# Side-chain replacements in a nanobody directed at RelE

An aspartate stood out at this site on RelE, the mRNA-degrading toxin of the RelBE toxin-antitoxin system from Actinomycetes. It placed a negative charge on a helix, right beside a hydrophobic patch of valines and leucines.

Target sequence: MSYRVELAPRARREITRLPNRVVPAVVEFLDVIAENPFRVSKALHPPLDHLRSARRGAYRILFEVDDEEKVVVVARVDHRADVYRP

Starting nanobody: EVQLLESGGGLVQAGDSLRLSCAASGRSLSLYSVGWFRQAPGKEREFVAAINWLLGITYYADSVKGRFTISRDNAKNTVYLQMNSLKPEDTAIYYCAADRVTVRGVPYDPNGYDYWGQGTQVTVSS

Structure prediction before any mutation:
Amino acid sequence: MSYRVELAPRARREITRLPNRVVPAVVEFLDVIAENPFRVSKALHPPLDHLRSARRGAYRILFEVDDEEKVVVVARVDHRADVYRP
Amino acid sequence: EVQLLESGGGLVQAGDSLRLSCAASGRSLSLYSVGWFRQAPGKEREFVAAINWLLGITYYADSVKGRFTISRDNAKNTVYLQMNSLKPEDTAIYYCAADRVTVRGVPYDPNGYDYWGQGTQVTVSS
Repeated sequence: MSYRVELAPRARREITRLPNRVVPAVVEFLDVIAENPFRVSKALHPPLDHLRSARRGAYRILFEVDDEEKVVVVARVDHRADVYRP
Repeated sequence: EVQLLESGGGLVQAGDSLRLSCAASGRSLSLYSVGWFRQAPGKEREFVAAINWLLGITYYADSVKGRFTISRDNAKNTVYLQMNSLKPEDTAIYYCAADRVTVRGVPYDPNGYDYWGQGTQVTVSS
């Protein structure tokens, strides 16, 4: 059974700011994470090692896993913008 | 690959309440919008209520606002429709439907939903 996805407040704001054309890809990536969050991610280094990071193309998703409740709590949804943009 | 099963329908009198359940299996509904639609004999399927699970946003048809409440139970992977102050006009088969969240969707259009339950009958007598 896939994990349930929940959004922390910052991740909720980040998702609602995404352009509509981008949203389907982000949701599809969240679905991939929910199927096996440990397979598609790496733990961060201390002191943030309670977080895991998954990357797909321009997107990086930071999340925690509650394995007892089978929940992925998304902390950040980062889209790498063109780094040369003002 | 989401399977939806409605329950909680029945025969009640005007003014009564019922709670419908839509239990999902196969996948968590947390990345889905879930809608309730209803169809009376000889009529087209009409929108009742919907919830964007990921963002927690709810939508209601004008005809049910103030009487019906959509809610969810994350642990049971289930959506509920609490129907209060039922009227004979609410008599219909109620269907649960799901579609992958797009943050902005058209929750009112049944053609926008890929997965459907089999329906549960609600009959309201005067």

Structures and outcomes were all computed rather than measured, so every statement about binding is a prediction drawn from a modeled interface. Each mutant was built on, and compared with, the best design so far. Numbering ran sequentially along each chain, not by an antibody scheme.

## L54->I/V103->T

Binder L54 in CDR2 rested on target strand residues V5 and L7, and V103 in CDR3 lay against target V23. The mutant ranked worse and was set aside. It could not be docked with confidence. Isoleucine's branching near the backbone or threonine's hydroxyl may have suited these nonpolar surfaces poorly.

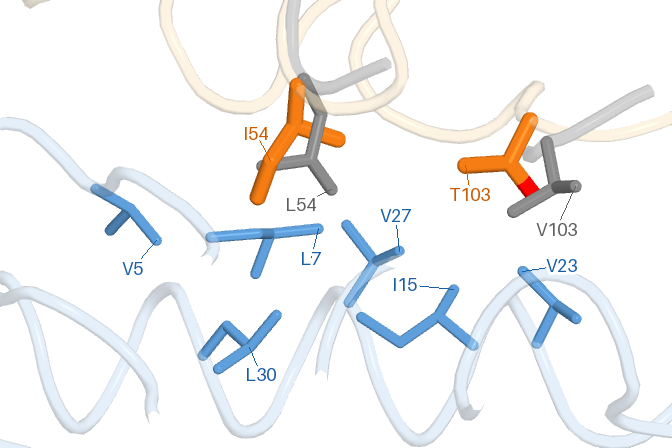
L54->I/V103->T near target V5, L7 and V23, with old side chains gray, new ones orange and target residues blue. Throughout, dashed lines are the polar contacts of just the one model drawn; the description keeps to bonds found in a majority of the models.

## S30->F/R104->Q

In CDR1, S30 lay against target R4 and V5 and hydrogen-bonded to the V5 backbone, while R104 in CDR3 touched target N20. The pair was predicted to be highly damaging. No reliable complex emerged. Phenylalanine has no hydroxyl to offer the strand, and glutamine lacks arginine's reach, so either could have been responsible.

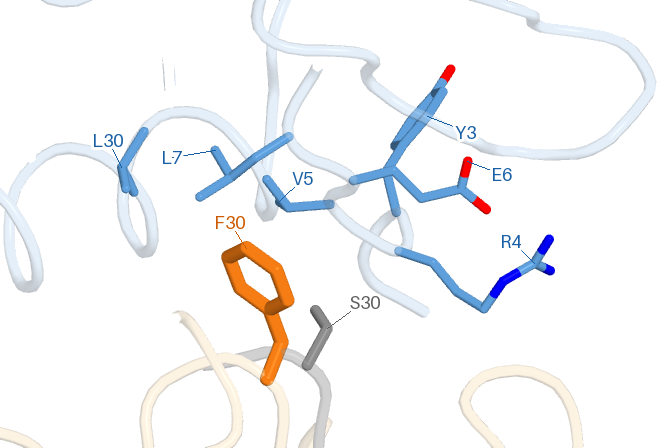
S30->F beside target R4, V5 and E6.

## L31->R/R100->M

Binder L31 in CDR1 nestled among target V5, L30 and D31, and R100 in CDR3 also met that aspartate. This mutant ranked far worse, with an uncertain placement. It kept a positive charge in the neighborhood of D31, but probably pushed that charge into a spot better filled by hydrocarbon.

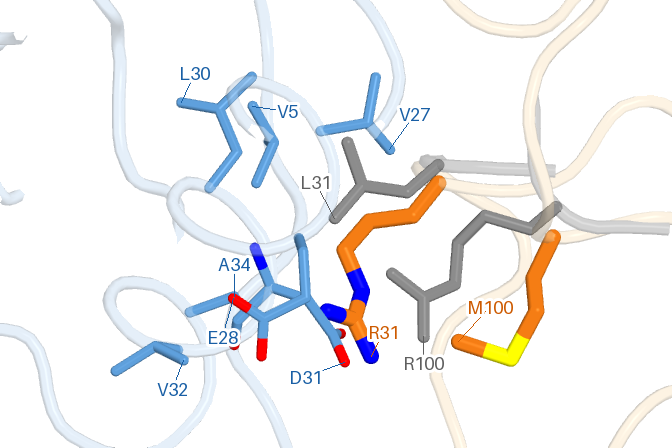
L31->R/R100->M laid onto the earlier design's pose, near target V5, L30 and D31.

## S28->D/L54->F

Binder S28 in CDR1 made a backbone hydrogen bond with target S2, and L54 covered target V5 and L7. The replacements were expected to hurt considerably. The model found no convincing orientation. The ring may have crowded the hydrophobic patch, or the new acid may have been repelled by the target's acidic helix.

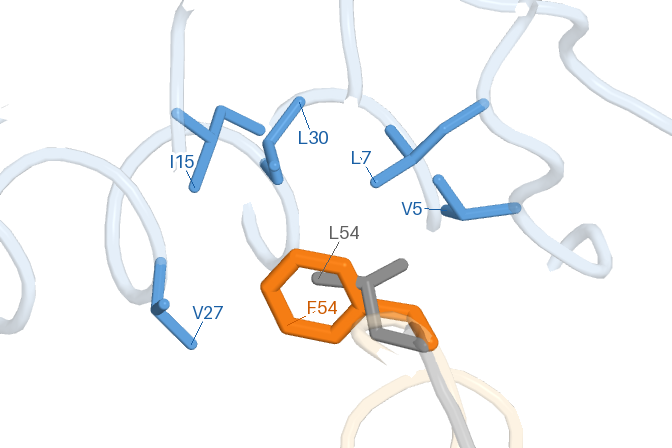
L54->F among target V5, L7 and L30.

## S30->T/T102->V

Binder S30 held the backbone of target V5, whereas T102 in CDR3 only grazed target V23. Conservative as both replacements were, the mutant ranked far worse. Its position on the target was unresolved. Threonine kept the hydroxyl, so a tight fit against the strand was one possibility, though the loss of polarity at 102 was another.

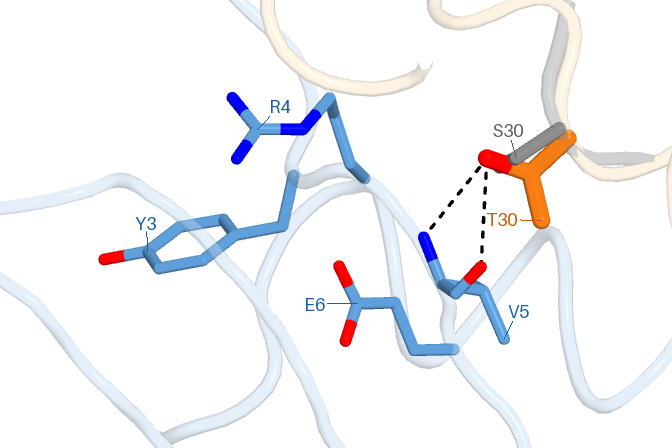
S30->T next to target Y3, R4 and V5.

## R27->H/R100->Y

Binder R27 in CDR1 formed salt bridges with target D31 and E35, and R100 leaned on D31. A large penalty was predicted, and the complex could not be modeled reliably. Histidine is mostly neutral and tyrosine uncharged, which likely left the acidic helix without its partners.

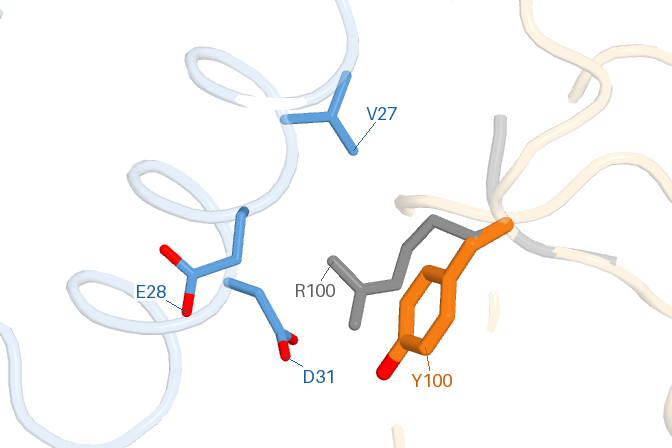
R100->Y laid onto the earlier design's pose, near target V27, E28 and D31.

## L31->R/L54->F

These binder leucines flanked target V5, with L31 also reaching target L30 and D31, and L54 reaching target L7. Replacing both was predicted to be very damaging. No dependable pose was found. Adding charge on one side and bulk on the other plausibly disrupted their shared hydrophobic surface.

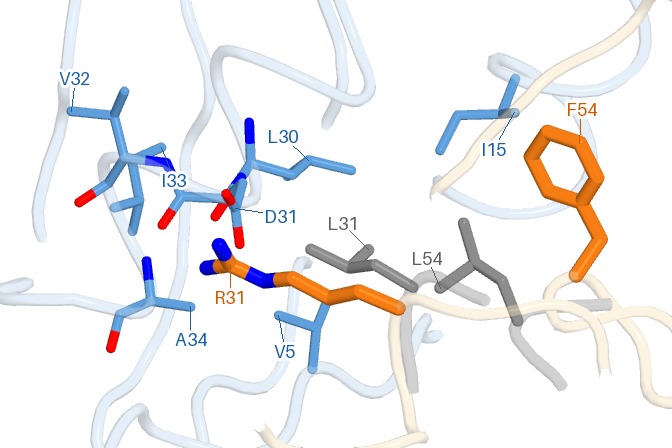
L31->R/L54->F laid onto the earlier design's pose, near target V5, L30 and D31.

## L54->F/V103->L

Binder L54 sat on target V5 and L7, and V103 on target V23. The mutant ranked much worse and lacked a well-defined binding mode. Both positions stayed hydrophobic but grew larger, suggesting that shape mattered more than added nonpolar surface.

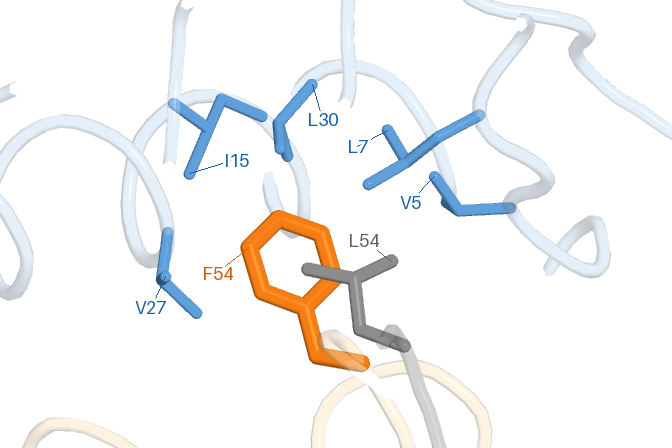
L54->F facing target V5, L7 and I15.

## S28->T/V103->G

Binder S28 was linked to target S2 by a backbone hydrogen bond, and V103 pressed against target V23. The pair was predicted to be highly advantageous and was carried forward as the best design so far.

T28 now lay against target R4, which binder S30 no longer touched, and G103 only skimmed target N20 and V23. Elsewhere, binder L54 gained contact with target L30, L55 with target I15, and R104 made a backbone hydrogen bond with target N20. Removing the valine side chain may have let CDR3 bend and the nanobody settle closer, although the threonine's share could not be separated.

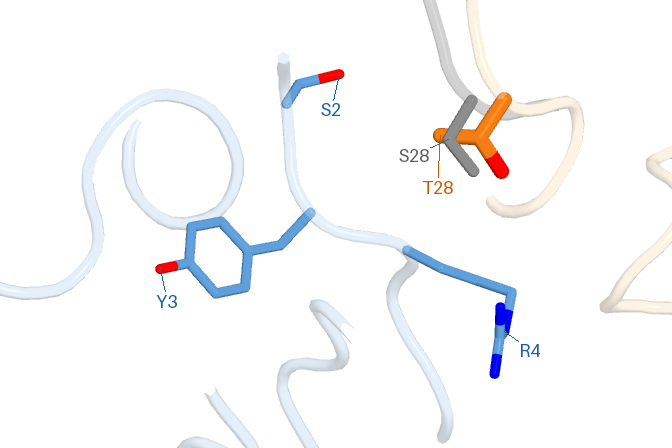
S28->T beside target S2, Y3 and R4.

## T102->Q/D114->Y

Both positions lay in CDR3, where T102 brushed target N20, V23 and P24 and D114 had no lasting contact with RelE. The mutant ranked better and became the best design so far, retaining T28 and G103. Q102 brushed the same residues and Y114 made no stable contact, so the contacts at these positions did not explain the gain.

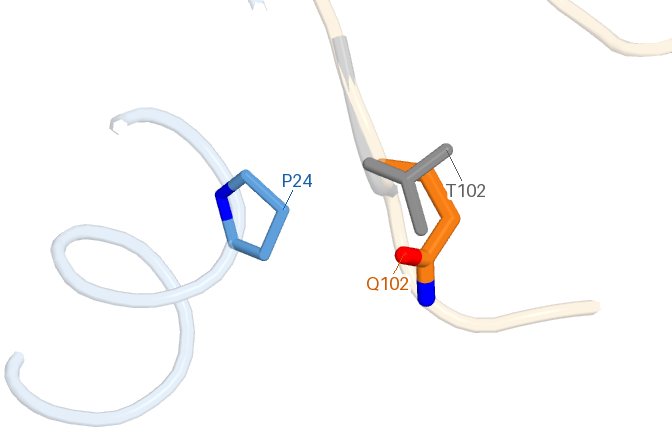
T102->Q near target P24.

## L55->D/R100->Y

In the best design so far, L55 in CDR2 rested on target I15 and made a backbone hydrogen bond with target R12, while R100 formed a salt bridge with target D31. The replacements were expected to hurt badly. Docking was inconclusive. Aspartate might have paired with R12, but it probably made a poor neighbor for I15, and tyrosine could not supply the lost charge.

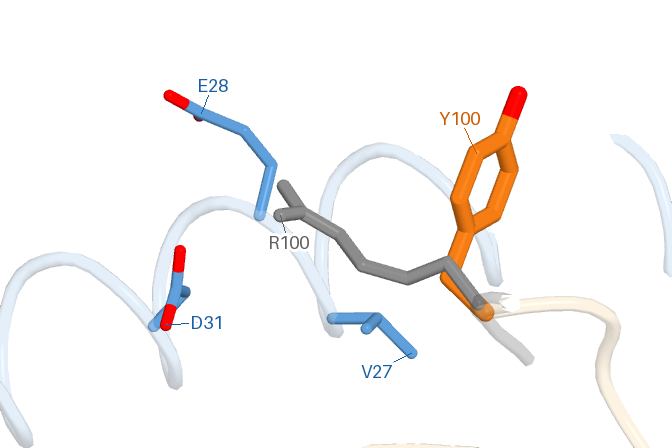
R100->Y laid onto the earlier design's pose, beside target V27 and D31.

## L55->D/G103->W

Binder L55 contacted target R12 and I15, and G103 passed lightly over target N20 and V23. This combination ranked far worse, yielding no trustworthy complex. Tryptophan may have needed room or a backbone shape that the loop could not provide, but the acid next to I15 was an equally plausible cause.

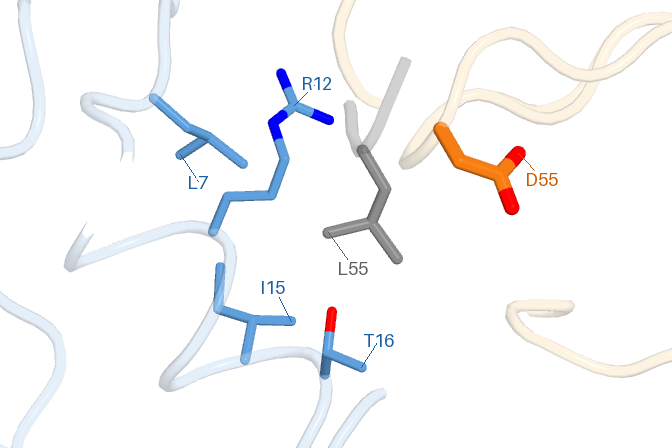
L55->D among target L7, R12, I15 and T16.

## S30->E/R104->Q

Binder S30 packed against target V5 and hydrogen-bonded to its backbone. R104 lay along target T16 and hydrogen-bonded to the T16 and L18 backbone and to N20. The prediction was severe damage, with no settled pose. Arginine's long, donor-rich side chain suits the exposed carbonyls at a helix end, which glutamine probably could not span. Glutamate, for its part, could not donate a hydrogen bond as serine can.

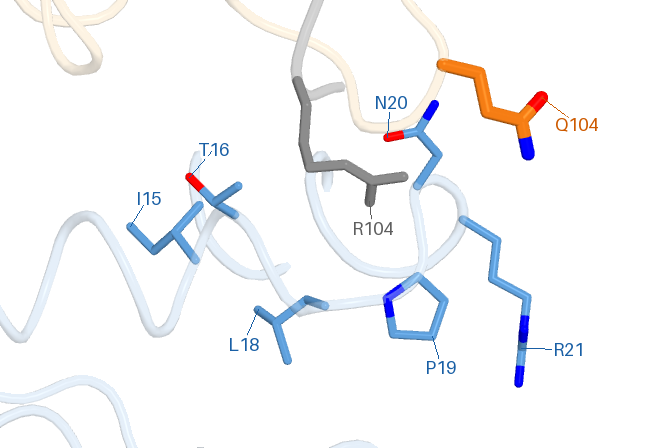
R104->Q laid onto the earlier design's pose, near target T16, L18 and N20.

## Q102->R/R104->G

Binder Q102 made glancing contact with target N20, V23 and P24, and R104 engaged target T16, L18 and N20. The mutant ranked far worse. G104 kept only the backbone hydrogen bond with N20, and R102 just grazed V23. Binder T28 picked up a contact with target R4, which the best design so far lacked, while L54 lost target L30. An arginine elsewhere in the loop apparently could not stand in for the one at the helix end.

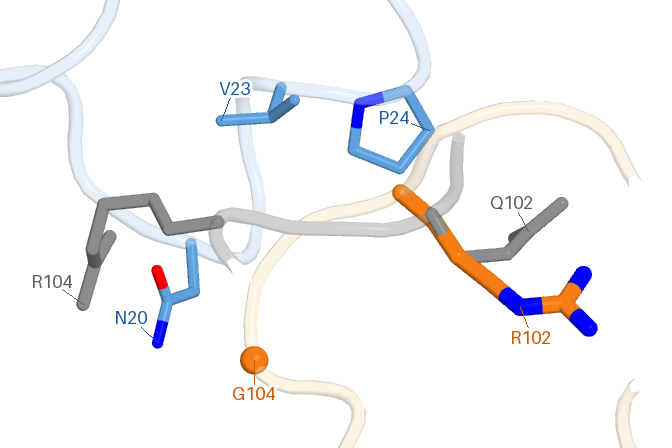
Q102->R/R104->G near target N20, V23 and P24, with the old binder laid onto the new pose.

## L54->I/R100->L

Binder L54 rested on target L7 and L30, and R100 was paired with target D31. These replacements were predicted to be strongly damaging. I54 made no consistent contact, and L100 only brushed target V27. Binder L31 also lost target V27, L55 its hydrogen bond with target R12, and R104 its packing against target T16. Such widespread losses suggested that the whole nanobody had shifted once the salt bridge and the leucine were gone.

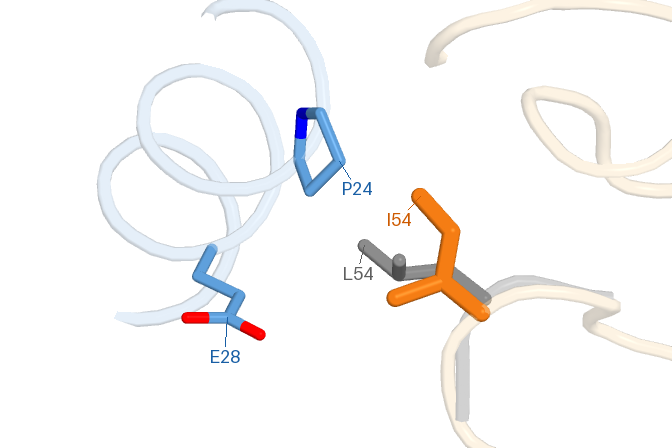
L54->I with target P24 and E28, the old binder laid onto the new pose.

## L54->T/R100->K

Binder L54 bridged target L7 and L30, while R100 held its salt bridge to target D31. The mutant ranked much worse and could not be placed with any certainty. Lysine preserved the charge, so either arginine's broad, flat tip mattered or the small, polar threonine served the hydrophobic patch too poorly.

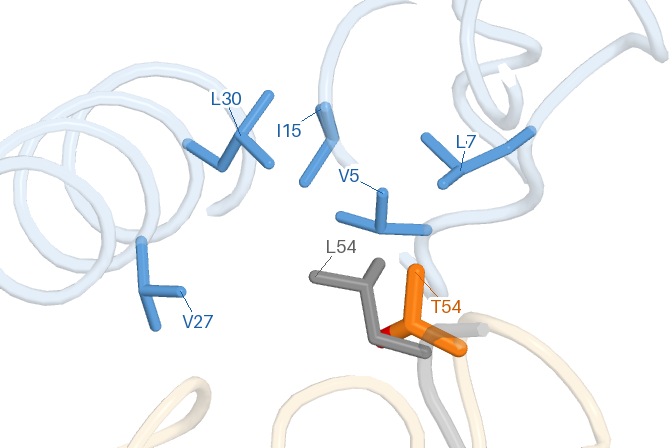
L54->T laid onto the earlier design's pose, near target L7 and L30.

## L31->N/R104->S

Binder L31 fitted among target V5, V27, L30 and D31, and R104 hydrogen-bonded to target T16, L18 and N20. The pair was expected to hurt greatly, and the binding mode was left undefined. Asparagine likely brought an unsatisfied amide into a mostly nonpolar hollow, and serine was presumably too short to reach the helix end.

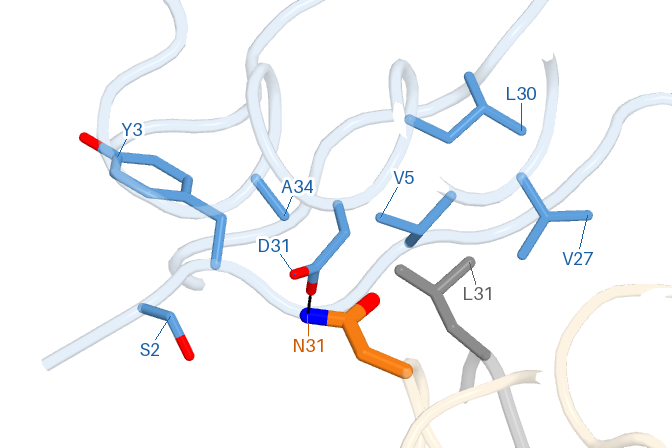
L31->N among target V5, V27, L30 and D31.

## What the predictions favored on RelE

The best design overall carried S28->T/T102->Q/V103->G/D114->Y. It ranked far better than the starting nanobody, and its interface was predicted with confidence.

Final sequence: EVQLLESGGGLVQAGDSLRLSCAASGRTLSLYSVGWFRQAPGKEREFVAAINWLLGITYYADSVKGRFTISRDNAKNTVYLQMNSLKPEDTAIYYCAADRVQGRGVPYDPNGYYYWGQGTQVTVSS

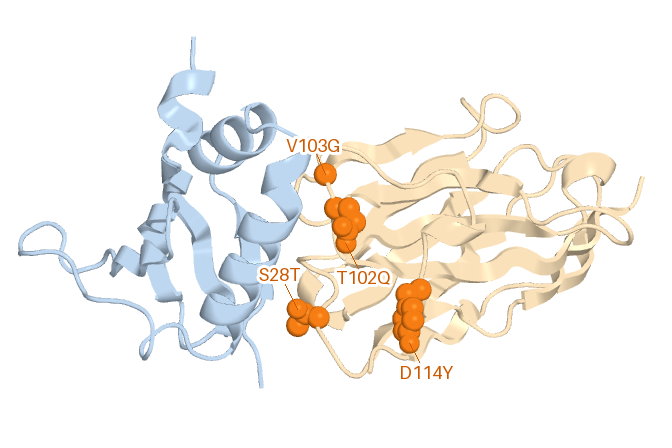
The whole final complex, with the target pale blue, the binder pale orange and side chains that differ from the start as orange spheres.

Because replacements always came in pairs, preferences at single positions remained inferences. The predictions favored arginines at binder 27 and 100 to meet target D31, with R27 also reaching E35, and another at 104 to hydrogen-bond to target T16, L18 and N20. Leucines at binder 31, 54 and 55 suited the hydrophobic surface of target V5, L7, I15, V27 and L30. A small serine at binder 30 held the backbone of target V5. Binder V101 on target V27 and framework N74 on target R4 completed the interface but were never varied.

The predicted gains came with replacements at the margins: glycine at binder 103 together with threonine at 28, then glutamine at 102 together with tyrosine at 114. The models argued against bulk at binder 30 or 103, against charged, polar, aromatic or beta-branched substitutes for the leucines, and against giving up the interface arginines.